# Nanobody mutations against a bacterial plasmid stabilization system protein

Target, a bacterial plasmid stabilization system protein: MYKIEVTKAFQEDIGRLDRKVARLVLDKAEWIAEHPEAARFPLRHMPEDLRGLHKYRAGDYRMFFWIAHERQHMVLYRVLHRSEAYRQLGL

Starting nanobody, numbered sequentially along the chain: QVQLQESGGGLVQAGGSLRLSCAASGSPISDYITTWYRQAPGKQREWVATMYPLNITTYASSVEGRFTLSRDNAKNTVYLQMNSLKPEDTAVYYCNLERGRDNYWGQGTQVTVSS

Structure prediction before any mutation:
Amino acid sequence: MYKIEVTKAFQEDIGRLDRKVARLVLDKAEWIAEHPEAARFPLRHMPEDLRGLHKYRAGDYRMFFWIAHERQHMVLYRVLHRSEAYRQLGL
Amino acid sequence: QVQLQESGGGLVQAGGSLRLSCAASGSPISDYITTWYRQAPGKQREWVATMYPLNITTYASSVEGRFTLSRDNAKNTVYLQMNSLKPEDTAVYYCNLERGRDNYWGQGTQVTVSS
């Protein structure tokens, strides 16, 4: 199981979610940490400073993260409603 | 094909400082997760610090507060600034670049801290 690290931005994002949604998001993060092969391909056509970023669906929300396979870690960057994801990250 | 060159190792007295460099060519280093590892003789390789895109950094507890990662995109280089060095920091330091399935290692640079 990969170790999960969180950024300050992710902590702020998840703090704005109601408790049920936050639990869903964290359950999905743990699932990816147990199945890291599911994070096989990063998002395409990202700006340079977001290269390598992965997206995973958690209901109406999108969880964004990087994954470091060599040391078996993942870093949770943001969790945004799907509509905000398009506006804020150009997705 | 990414080419990677480490440098900046050497001999230093305890309490001193060194700056290690991990210079890349063939692709922007900012596209990669950059990780420093170290290995002392007879010991397993130990994680030291990782830089993710957007300058998100994480450190092993043994080096936090003493070591600092930075990146210079114009020189395509990630630096490990090592301050307040201790004899237990003596090791070969390796830089690793990772992006998805792409994975590159340097040859390592020796850091020796004398008491």

All structures and effects on binding described here come from a structure prediction model, not from experiments.

## Y52R and R101F

The binder's Tyr52, in CDR2, rests against target Trp66 and Val75 and hydrogen bonds to Arg71. Its Arg101, in CDR3, lies near the like-charged target Arg40. The calculation strongly disfavors Y52R with R101F and yields no reliable pose. Arginine at 52 may both lose the ring packing and repel Arg71, though the two mutations cannot be separated. The starting design remains the parent sequence.

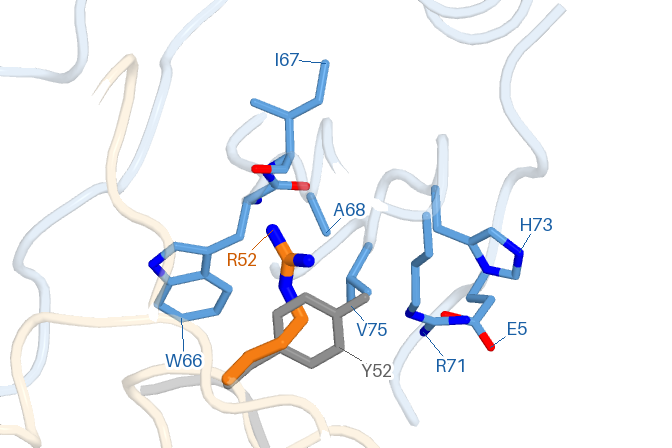
Y52R overlaid on the parent pose, with the old side chain gray, the new one orange and target residues, including Trp66, Arg71 and Val75, blue. In every panel, a dashed line is a polar contact in that particular model; the text follows the consensus of the predictions, so the two can differ.

## T50W, L54Y and R101Q

In CDR2, Thr50 hydrogen bonds to target Arg71, and Leu54 touches target Asp49, Leu50, Trp66 and Tyr77. With both made aromatic and R101Q added, the variant is predicted to bind far worse and is dropped. The model cannot place it confidently, perhaps because the larger rings crowd the interface.

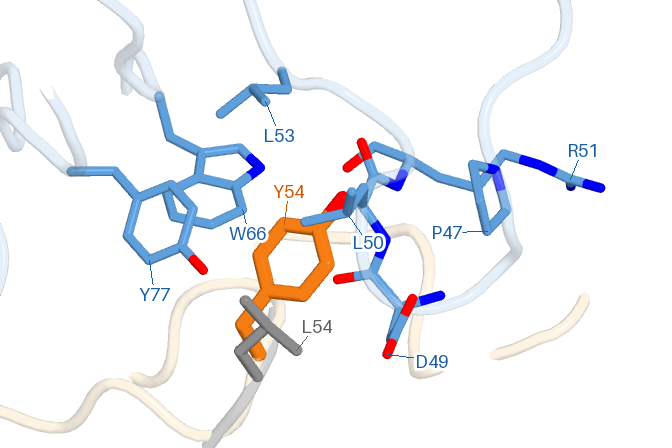
L54Y overlaid on the parent pose, near target Asp49, Leu50, Trp66 and Tyr77.

## D31E and E98S

Asp31 in CDR1 forms a salt bridge with target Arg51. Glu98 in CDR3 lies along target Ala68, His69 and Glu70, hydrogen bonding to the backbone of the last two. By the model, D31E with E98S is less likely to bind, so the parent sequence stays. The pose is uncertain, but serine may be too short to reach that backbone.

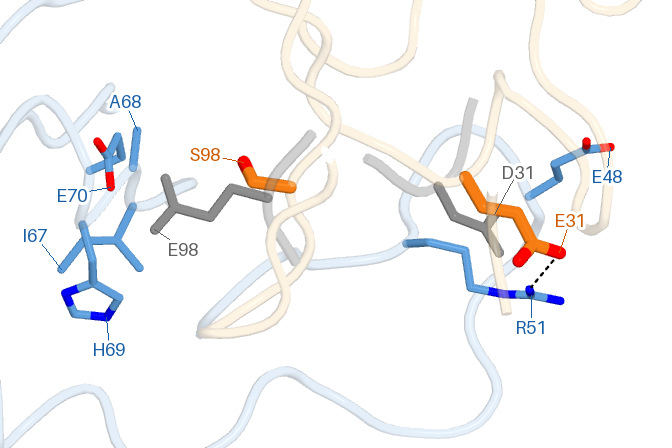
D31E and E98S with target Arg51, Ala68, His69 and Glu70.

## Y52R, N96W and R101Y

Arginine again replaces the Tyr52 ring beside target Trp66, Val75 and Arg71. Aromatic residues replace CDR3's Asn96, which grazes target Glu70, and Arg101, near target Arg40. The combination is heavily disfavored by the calculation and is discarded. No dependable pose emerges. Y52R, shared with the first variant, is a plausible but unproven cause.

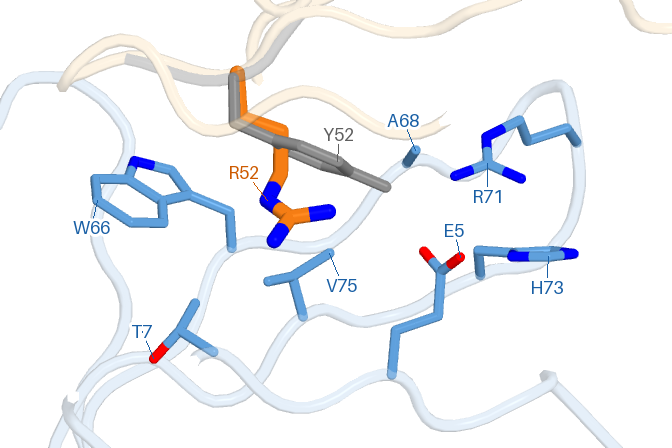
Y52R superimposed on the parent pose, among target Trp66, Arg71, His73 and Val75.

## L54A

This mutation trims the CDR2 leucine that contacts target Asp49, Leu50, Trp66 and Tyr77. The variant is predicted to bind better and becomes the parent sequence. Ala54 gives up that packing and makes a backbone-to-backbone hydrogen bond with Asp49, while binder Arg101 no longer sits near target Arg40. A small side chain probably lets the loop's main chain approach the target.

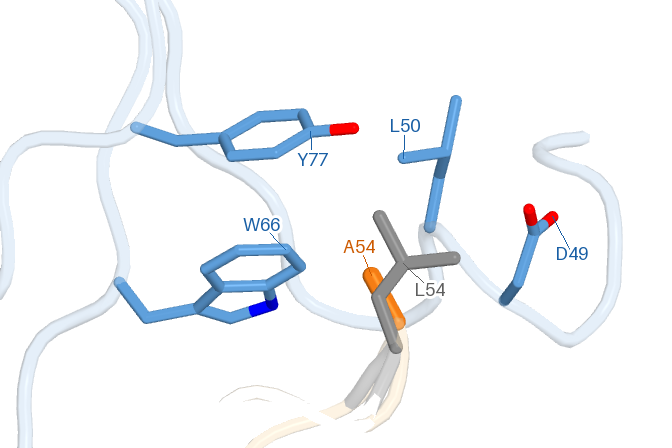
L54A with target Asp49, Leu50, Trp66 and Tyr77.

## D31T and R101Y

D31T removes the CDR1 salt bridge to target Arg51, and R101Y replaces a residue that now has no lasting contact. The calculation favors the pair, and both are carried forward.

Thr31 packs against target Glu48 and Arg51, whereas Tyr101 finds no steady partner. Binder Pro53 gains contact with target Asp49, and binder Arg99 comes near the like-charged Arg51. The binder's Ser30 and Glu98 lose some packing. Threonine's fit may explain the gain, but neither mutation is tested alone.

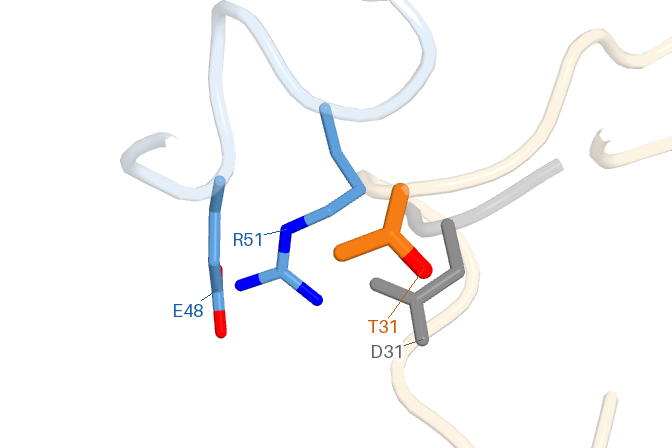
D31T beside target Glu48 and Arg51.

## S30P, Y52F and P53G

Ser30 in CDR1 hydrogen bonds to target Glu48. In CDR2, Tyr52 bonds to target Arg71, and Pro53 leans on target Asp49 and Trp66. Changing them to proline, phenylalanine and glycine gives worse predicted binding, and the variant is set aside. Pro30 and Phe52 still pack but lack the hydrogen bonds, and Gly53 hardly reaches the target. The missing hydroxyls and a looser loop could each contribute.

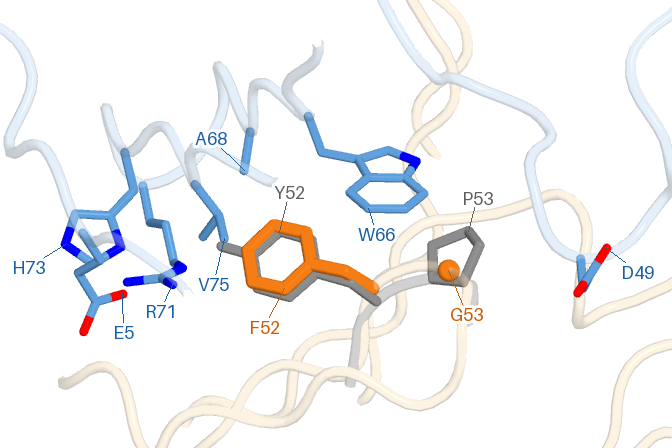
Y52F and P53G with target Asp49, Trp66, Arg71 and Val75.

## Y52L, P53K and Y101F

Y52L and P53K replace two CDR2 rings that lie against target Trp66, while Y101F alters a residue without a steady contact. The model finds this variant much less likely to bind, and it is not kept. Its placement is unreliable, so disrupted packing around Trp66 is only a possible explanation.

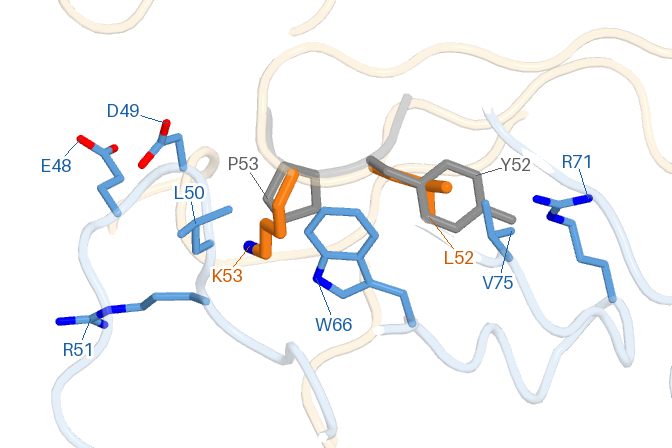
P53K and Y52L with target Asp49, Trp66, Arg71 and Val75.

## S30K, Y52W and I56R

Binder Ser30 and Tyr52 hydrogen bond to target Glu48 and Arg71, respectively, and Ile56 in CDR2 touches target Thr7 and Tyr77. Together, S30K, Y52W and I56R are predicted to bind far worse, leaving the parent sequence unchanged.

Lys30 gains a salt bridge to Glu48. Trp52 spreads over target Trp66, Ala68, His73 and Val75 but loses the Arg71 bond, Arg56 loses Tyr77, and binder Pro53 leaves target Asp49. The new contacts apparently fail to offset a disturbed CDR2.

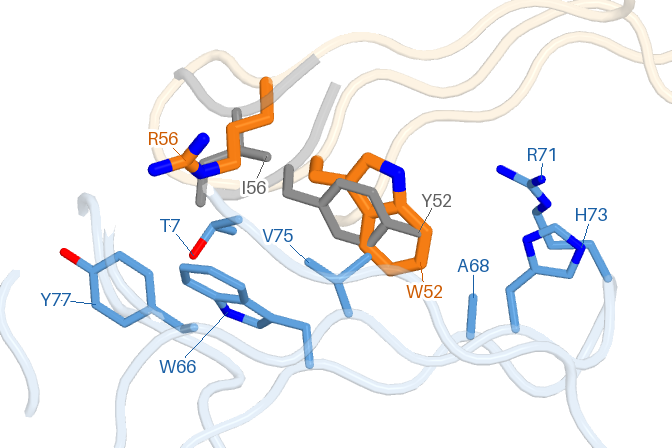
Y52W and I56R among target Thr7, Trp66, Arg71, Val75 and Tyr77.

## P53F and N103R

Binder Pro53 sits against target Asp49 and Trp66, and Asn103 in CDR3 hydrogen bonds to target Glu70. P53F with N103R is strongly disfavored by the calculation, and neither is retained.

Phe53 contacts target Arg51 and Trp66, and Arg103 forms a salt bridge with Glu70. Other contacts shift: binder Tyr52 gains a hydrogen bond to target Glu5, while binder Ser30 and Thr58 lose theirs to Glu48 and Arg71. The bulkier residues may push the nanobody into a poorer fit.

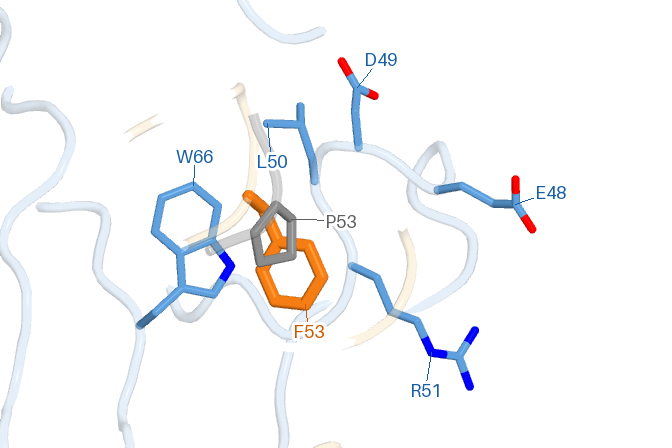
P53F with target Asp49, Arg51 and Trp66.

## P28N, A54H and T58Q

Pro28 in CDR1 just brushes target Glu48. In CDR2, Ala54 bonds to the backbone of target Asp49, and Thr58 touches target Glu5 and bonds to Arg71. With P28N, A54H and T58Q, the model rates binding less likely, so the parent sequence stands.

All three new residues make hydrogen bonds: Asn28 to Glu48, His54 to Asp49 and target Tyr77, and Gln58 to Glu5 and Arg71. However, the backbone pairing at 54 disappears, along with binder Ser30's bond to Glu48 and Pro53's packing on Asp49. These losses may outweigh the gains.

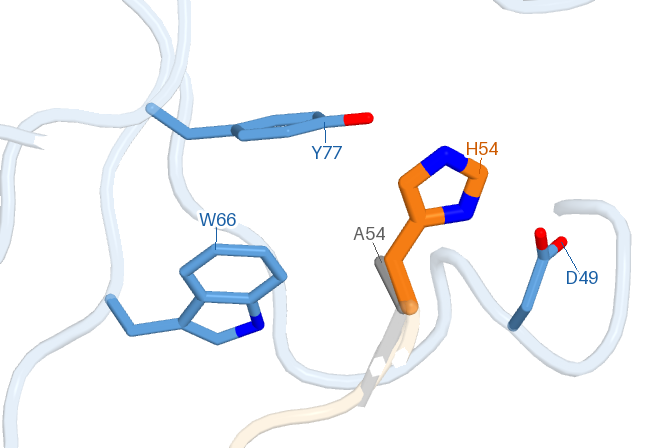
A54H with target Asp49, Trp66 and Tyr77.

## Y52N and R99K

Y52N removes the ring that meets target Trp66 and Val75 and the hydroxyl that bonds to Arg71. R99K, in CDR3, keeps a positive charge near target Arg51. Predicted binding is far worse, and the variant is dropped. There is no trustworthy pose, but losing the ring seems a likelier cause than the conservative swap.

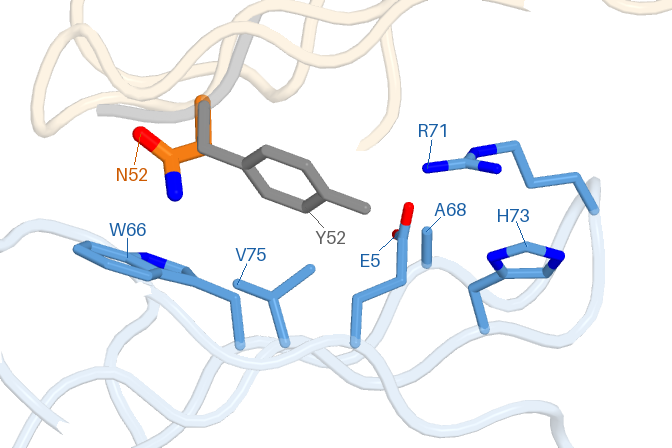
Y52N laid over the parent pose, near target Trp66, Arg71 and Val75.

## A54L

Leucine returns in place of Ala54, whose backbone pairs with target Asp49. The calculation disfavors this reversal, so alanine stays. Leu54 regains its packing on target Asp49, Leu50, Trp66 and Tyr77 but loses the backbone bond. As in the His54 variant, binder Ser30 loses its bond to target Glu48, and Pro53 its contact with Asp49. Bulk here appears to keep the loops from settling.

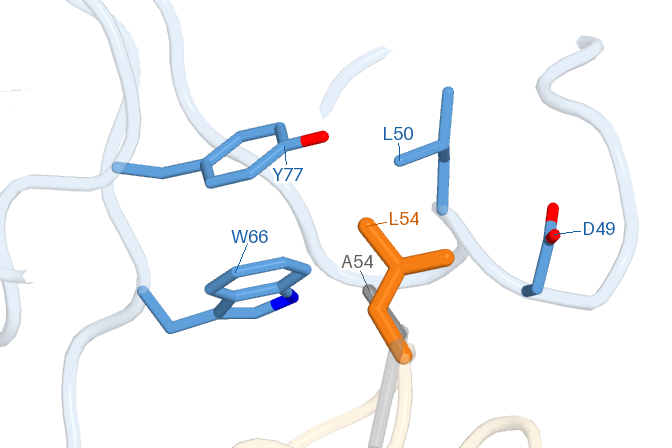
A54L against target Asp49, Leu50, Trp66 and Tyr77.

## E98K

This mutation reverses the charge of binder Glu98, which touches target Ala68 and His69 and bonds to the backbone of His69 and Glu70. By the model, the variant is far less likely to bind, and it is discarded. No confident placement results. Lysine cannot accept hydrogen bonds from backbone NH groups, which probably removes an anchor.

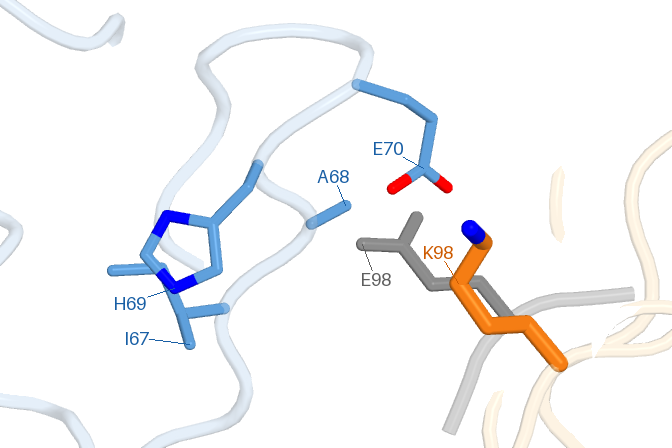
E98K with target Ile67, Ala68, His69 and Glu70.

## E98Q

The same glutamate, bonded to the target backbone at His69 and Glu70, becomes a neutral amide of similar size. The variant is predicted to bind worse, and Glu98 is retained. Gln98 keeps those bonds and adds one to the backbone of target Ile67, but binder Thr50 and Thr58 lose theirs to target Arg71. A charged carboxylate may be the better acceptor here, with glutamine only a partial substitute.

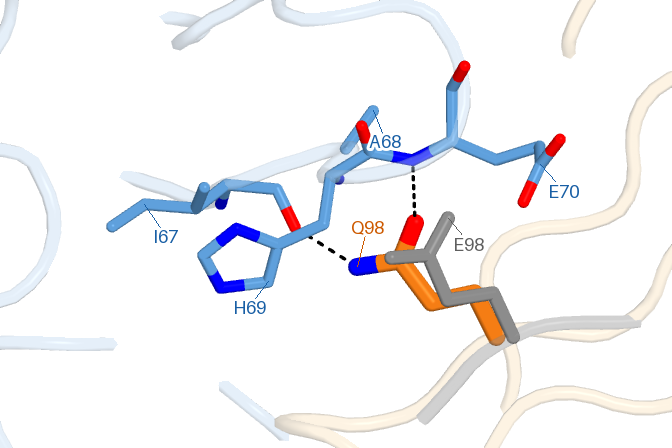
E98Q alongside target Ile67, Ala68, His69 and Glu70.

## T58Q

Binder Thr58, which touches target Glu5 and hydrogen bonds to Arg71, now changes alone. The calculation rates the variant about level with the parent sequence, which is kept. Gln58 bonds to both residues, and binder Tyr101 reaches target His69. The position seems to accept either polar side chain, suggesting that the earlier triple variant suffers from P28N or A54H.

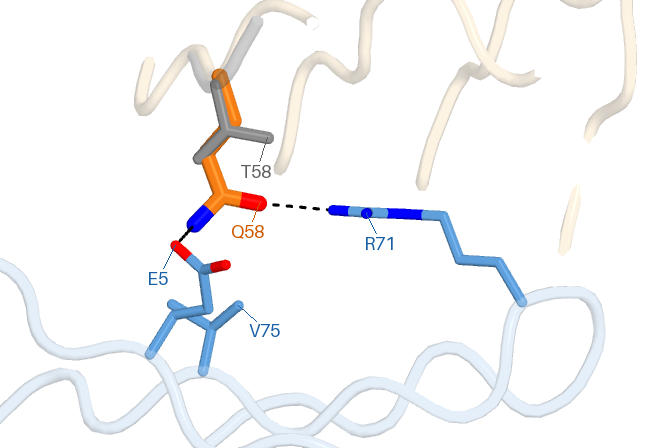
T58Q with target Glu5, Arg71 and Val75.

## P28K, Y32H and D102V

Binder Pro28 only skims target Glu48, while Tyr32 in CDR1 and Asp102 in CDR3 have no consistent target contact. P28K, Y32H and D102V together are favored by the calculation and join the parent sequence.

Lys28 forms a salt bridge with Glu48, whereas His32 and Val102 still lack steady partners. Binder Ser30, Glu98 and Tyr101 gain packing on target Glu48, Glu70 and His69, respectively, and framework Tyr37 leaves Glu70. The salt bridge is a plausible reason, although the other mutations could help by reshaping the loops.

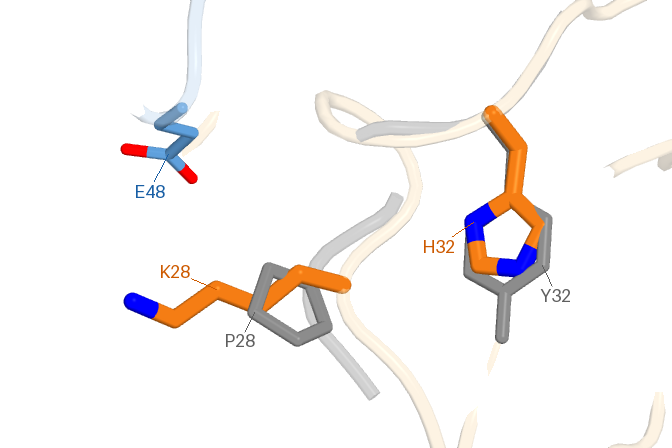
P28K and Y32H with target Glu48.

## P53V

Valine replaces the CDR2 proline that rests on target Asp49 and Trp66. The model makes this variant less likely to bind, so proline stays. Val53 keeps both contacts and adds target Leu50, and binder Tyr52 and Ile56 also gain contacts, while Asn103 loses packing on target Glu70. These changes do not readily explain the result; proline's rigidity may matter.

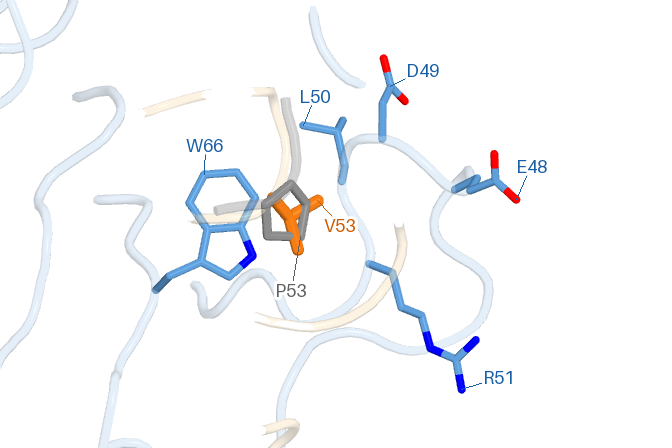
P53V with target Asp49, Leu50 and Trp66.

## The resulting design and what the target wants

The best design carries P28K, D31T, Y32H, L54A, R101Y and D102V. It is predicted to bind far better than the starting nanobody, with a confidently modelled interface.

Final sequence: QVQLQESGGGLVQAGGSLRLSCAASGSKISTHITTWYRQAPGKQREWVATMYPANITTYASSVEGRFTLSRDNAKNTVYLQMNSLKPEDTAVYYCNLERGYVNYWGQGTQVTVSS

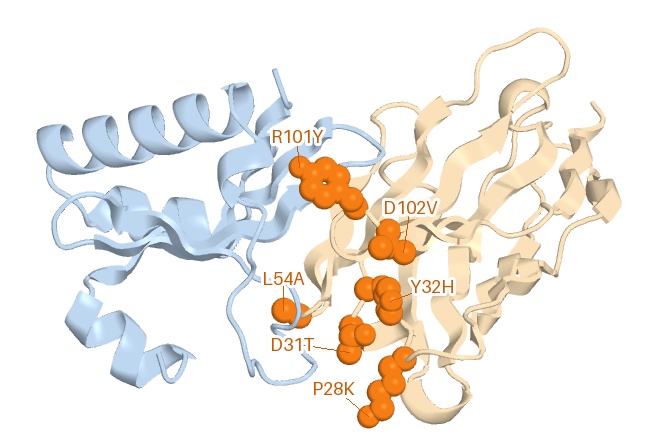
The whole final complex, with the target pale blue, the binder pale orange and side chains that differ from the start as orange spheres.

The predictions favor a compact CDR2 around target Trp66. Binder Tyr52 offers a ring to Trp66 and Val75 and a hydrogen bond to Arg71. Every variant replacing it fares worse, though none changes it alone. Proline is preferred at 53, and at 54 a small residue whose backbone can pair with target Asp49. Polar side chains at 50 and 58 also hold Arg71.

In CDR3, the model prefers glutamate at 98 against the backbone of target His69 and Glu70, with binder Arg45, Asn103 and Trp105 also engaging Glu70. In CDR1, the favored combination places Lys28, Ser30 and Thr31 around target Glu48.

The predictions argue against bulk at 54, replacing the rings at 52 and 53, and neutralizing or reversing the charge at 98. Extra packing or a new salt bridge is seldom favored when existing hydrogen bonds are lost with it.